Reshaping a minibinder against a fungal metallo-endopeptidase

The binder covers a mixed surface of strands, loops and bits of helix, where hydrophobic side chains lie among polar and charged ones. This surface belongs to the target, a lysine-specific metallo-endopeptidase domain-containing protein from Agaricomycetes, and the 94-residue minibinder meets it with its first helix and the following loop. All structures are computed, and each swap's effect is inferred from them rather than measured.

Target sequence: MFSSSLRATLVALCLSAISASATSELTLKVSGPEAATGVDNLRVKTTFINTGDETLHLLNDPRSSLTSTATDSFRITSSSGATPAFNGLKIKYSPSVAAKLNSSSITTVLTPGQSIDVEHDLSVAYNFTNSGEDLYDIEANNKFFLVNPDTLEVSEISAKQDASHQAKLTGTLSVARSSGLEKRASFVGCSSTEQSQINSAITAAQNYANSARDYLSSHTSSTTRYTTWFGTYTSSRHSTVLSHFTNIASQGYSGYTYDCTCTEEGVFAFVNLNQFGTIHLCPVFWEVSTTGTDSKGGTLIHESTHFTQLAGTDDHVYGQSGAQSLARSNPDQAIDNADSHEYFAENNPAQS

Starting binder: DDFDYMSDDDEQYLDSLYSQFLMYMGRMRRRRRSRLRPPPDRGSSREEMERRLRELEEELEELEEESDDDDDEPAKEALRRMIAKMREILERNR

The first mutant is L22F. The binder's Leu22 sits in the first helix and rests against the target's Ala70, Leu89 and Val124. L22F appears severely detrimental to predicted binding. No reliable bound arrangement emerges, so there are no new contacts to read, but the ring is probably too bulky for this site. Leu22 stays.

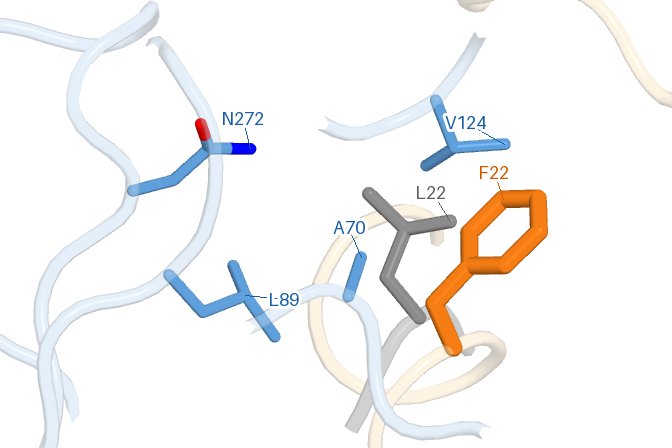
L22F, with the old side chain gray, the new one orange, and target residues Ala70, Leu89 and Val124 blue. Only one of the repeated predictions is pictured each time, with dashes for its possible hydrogen bonds; a bond that most other predictions lack is treated as absent in the text.

E11I replaces a helix glutamate that only grazes the target's Arg177. Checked in silico, it looks like an upgrade. Ile11 merely brushes target Ser179, while binder Pro38 gains contact with target Val175. These small changes do not clearly explain the gain. The mutant becomes the best design so far.

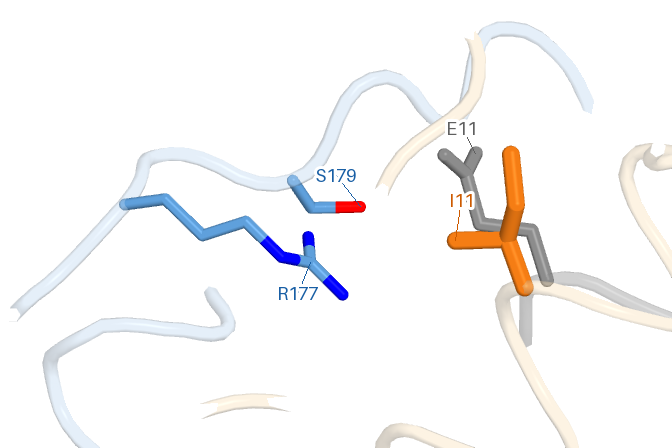
E11I beside target Arg177 and Ser179.

P40N changes a loop proline whose backbone hydrogen-bonds to target Arg177. It is a large predicted loss for binding and is dropped. Asn40 hardly reaches target Ser178, and although contacts form elsewhere, binder Pro39 loses its backbone bond to Arg177 and binder Pro38 leaves target Val175. Proline's rigidity may hold this stretch in place.

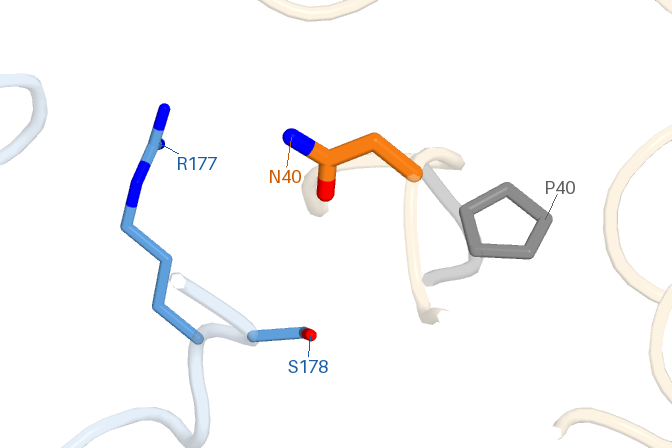
P40N near target Arg177 and Ser178, with the old binder laid onto the new pose.

M23I/P39L/D41N spans helix and loop. Binder Met23 lies against target Leu89, Ile91, Glu264 and Phe270, with a backbone bond to Thr69. Binder Pro39 and Asp41 hold target Arg177 by a backbone bond and a salt bridge, respectively. The set appears inconsequential for predicted binding and is not kept. Ile23 retains the packing without the backbone bond, Leu39 skims Arg177, and Asn41 trades the salt bridge for a bond to the backbone of target Ser178. Gains and losses may cancel.

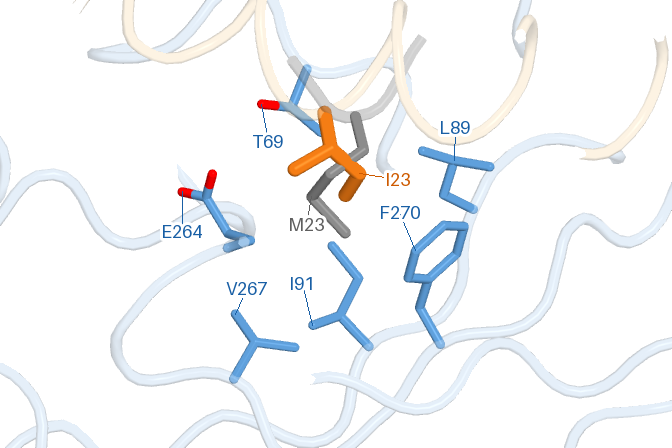
M23I among target Leu89, Ile91, Glu264 and Phe270.

L22V/M23F/R29N alters the two helix residues that share target Leu89, plus the binder's loop residue Arg29, which hydrogen-bonds to target Thr108. Checked in silico, it looks like a steep downgrade and is discarded. The binder cannot be placed with confidence. A smaller side chain beside a larger one may spoil the hydrophobic fit, though no single swap can be blamed.

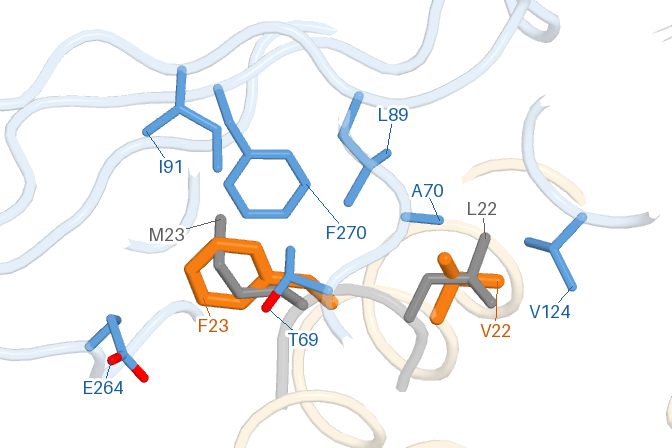
L22V and M23F with target Leu89, Ile91, Val124 and Phe270.

M23Y changes only the methionine that lies against target Leu89, Ile91, Glu264 and Phe270. It is a heavy loss for modelled binding and is set aside. Again no trustworthy complex forms. Both mutants with a ring at binder position 23 end this way, suggesting that there is too little room for one.

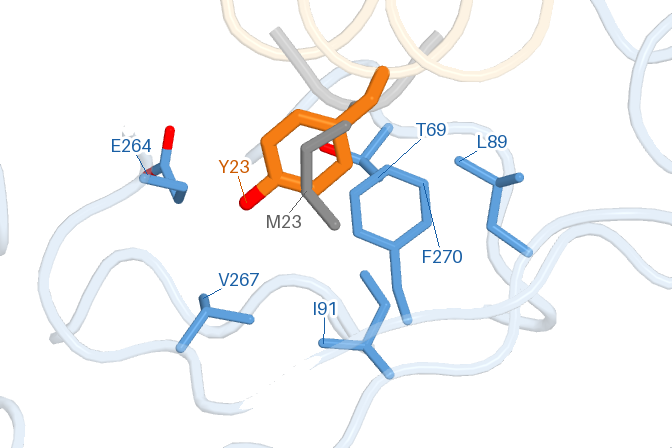
M23Y facing target Leu89, Ile91, Glu264 and Phe270.

S19Q lengthens a helix serine that hydrogen-bonds to target Asn272 and Gln275 and touches His280. It appears strongly detrimental to computed binding, so Ser19 stays. The binder's position becomes uncertain. The helix probably runs too close to the target here to fit glutamine.

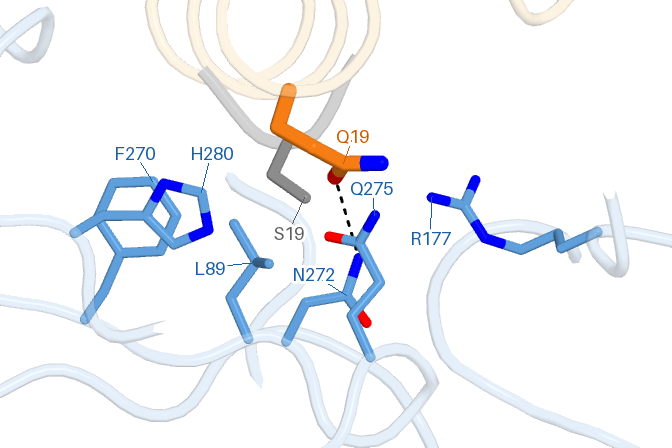
S19Q near target Asn272, Gln275 and His280.

D15S removes a helix aspartate that forms a salt bridge with target Arg177 and contacts Gln275. Checked in silico, it looks like a major downgrade and is rejected. Ser15 keeps the packing and backbone bond to Gln275, but the salt bridge is gone. A well-placed negative charge seems to matter here.

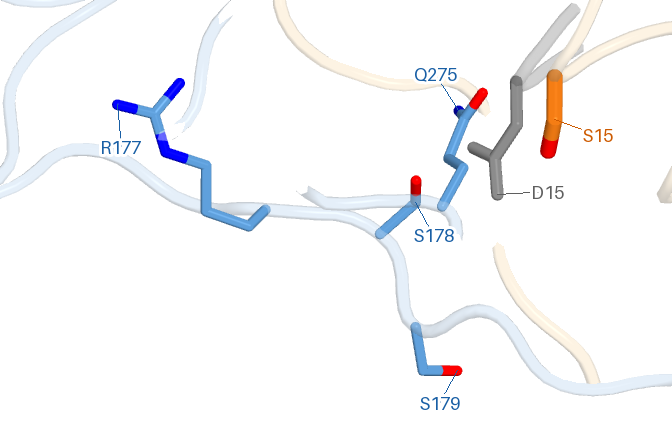
D15S with target Arg177, Ser179 and Gln275.

Q20F replaces a helix glutamine that hydrogen-bonds to target Asp259 and Thr261. It is a predicted loss for binding and is not carried forward. Phe20 leans on target Cys262 and Thr263, and binder Ser16 also loses its hydrogen bond to Asp259. The ring's packing apparently does not repay the lost polar contacts.

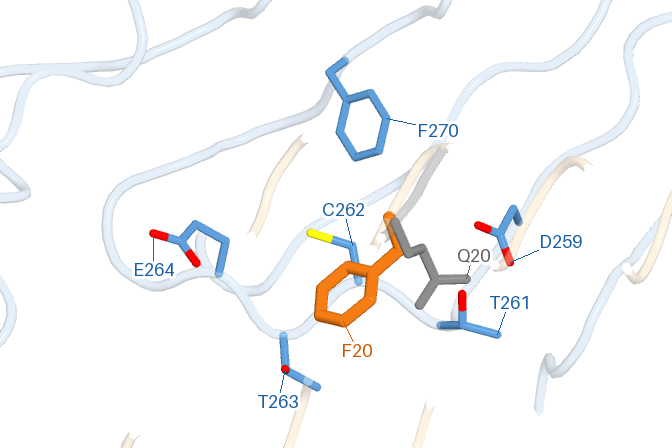
Q20F beside target Asp259, Thr261, Cys262 and Thr263.

S16N changes that same helix serine, which bonds to target Asp259. It appears beneficial to predicted binding. Asn16 gives up the bond and settles against target His280, while binder Gln12 gains contact with target Arg184. The somewhat larger side chain may fill the space better. S16N joins E11I in the best design so far.

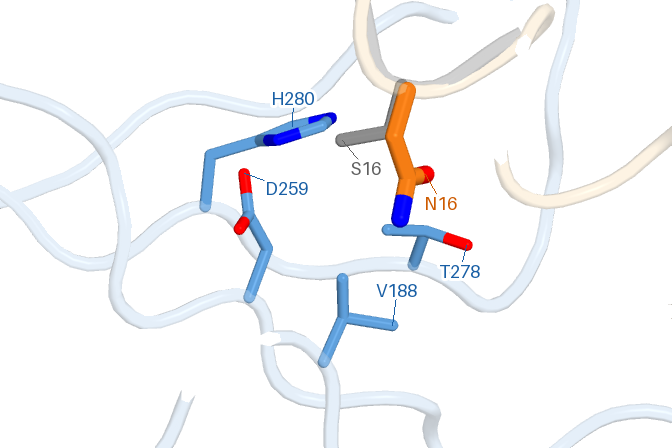
S16N near target Asp259 and His280.

D8E/Q12L/R35F changes three polar residues. In the helix, binder Asp8 bonds to the backbone of target Glu182 and Lys183, and binder Gln12 to target Thr257 and the Ala185 backbone. In the loop, binder Arg35 touches target Asp40 and bonds to Asn41. Checked in silico, the set looks like a downgrade and is dropped. Glu8 just reaches target Leu181, Leu12 rests on Thr257, and Phe35 grazes target Arg43. The vanished hydrogen bonds are a likely cause, though the swaps cannot be judged separately.

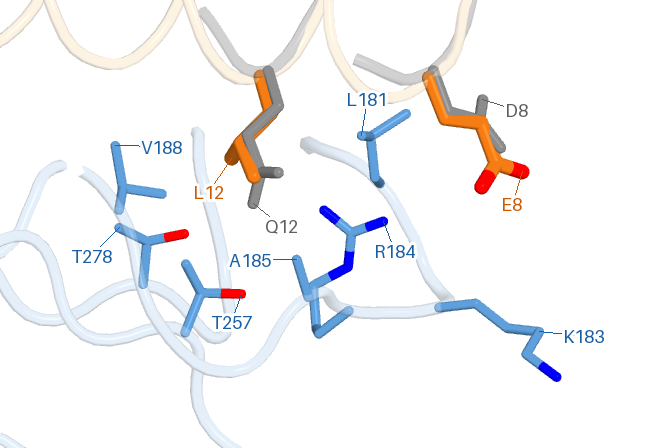
D8E and Q12L with target Leu181, Lys183, Ala185 and Thr257.

D8F replaces the same backbone-binding aspartate, which sits near the like charge of target Glu182. It is a loss for computed binding, and Asp8 stays. Phe8 lies against target Glu182 and Lys183 but cannot hydrogen-bond through its ring. Those bonds seem worth more than relief from the repulsion.

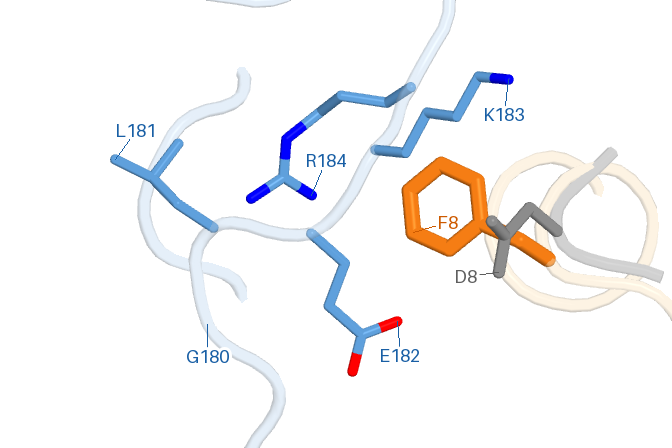
D8F beside target Leu181, Glu182 and Lys183.

In D15E/N16D/R35L, the original binder Asp15 engages target Arg177, Ser179 and Gln275, binder Asn16 touches target His280, and binder Arg35 meets target Asp40 and Asn41. The combination appears detrimental to predicted binding and is not kept. Glu15 makes only glancing contacts, Asp16 adds a bond to Gln275, and Leu35 rests on target Arg43. Glutamate may be too long to position its charge, although the other swaps could contribute.

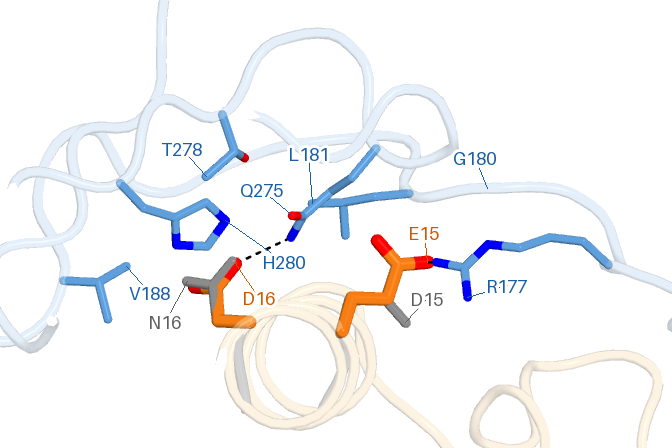
D15E and N16D near target Arg177, Gln275 and His280.

Q20L/M23L/R33L introduces three leucines. Beforehand, binder Gln20 bonds to target Asp259 and Thr261, binder Met23 touches target Leu89, Ile91, Glu264 and Phe270, and Arg33 in the binder's loop has no lasting target partner. Checked in silico, the set looks like an upgrade and is kept. Leu20 meets target Cys262 and Phe270, Leu23 retains Glu264 and Phe270, and Leu33 nestles against target Arg43, Glu119, His120 and Asp121. The new packing plausibly outweighs the lost contacts, but the credit belongs to the set.

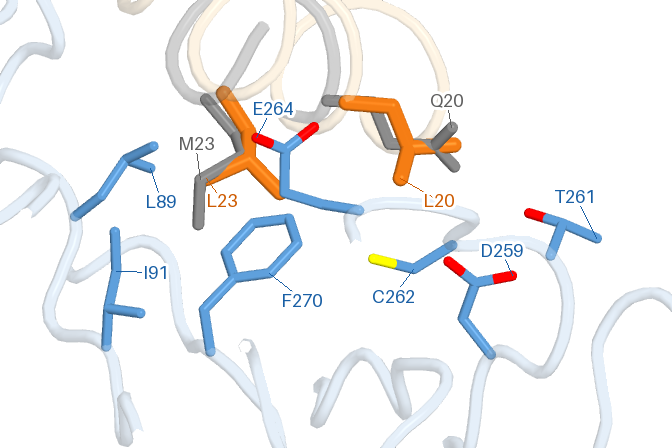
Q20L and M23L with target Cys262, Glu264 and Phe270.

The best design overall carries E11I/S16N/Q20L/M23L/R33L. Its interface is modelled with confidence, and it is predicted to bind far better than the starting binder.

Final binder: DDFDYMSDDDIQYLDNLYSLFLLYMGRMRRRRLSRLRPPPDRGSSREEMERRLRELEEELEELEEESDDDDDEPAKEALRRMIAKMREILERNR

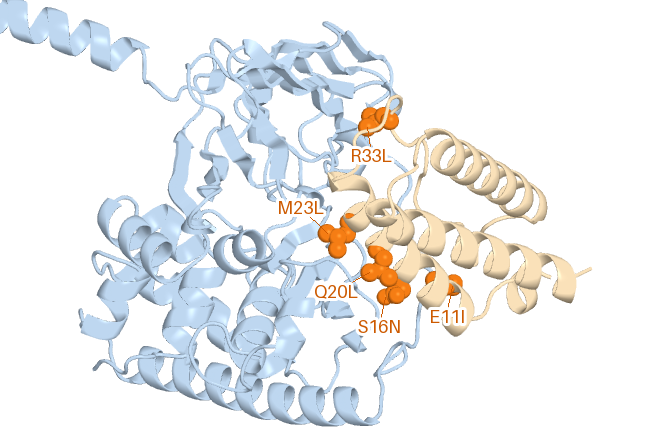
The whole final complex, with the target pale blue, the binder pale orange and the changed side chains as orange spheres.

The predictions favor a helix with a polar stretch followed by a hydrophobic one. In the polar stretch, binder Asp8 and Gln12 hydrogen-bond to the backbone of a target loop, and a small Ser19 bonds to target Asn272 and Gln275. Binder position 15 favors aspartate, which in the final complex bonds to target Ser179 rather than pairing with Arg177. Position 16 favors asparagine, which ends up bonded to target Asp259, and position 11 prefers isoleucine to glutamate.

In the hydrophobic stretch, the predictions favor leucine-sized side chains at binder positions 20, 22 and 23, covering target Leu89, Val124, Cys262 and Phe270. The binder's loop does best keeping Pro40, and Leu33 gives it added packing. The changes to avoid are aromatic rings at binder positions 8, 20, 22 and 23, a long side chain at 19, and loss of the aspartate at 15.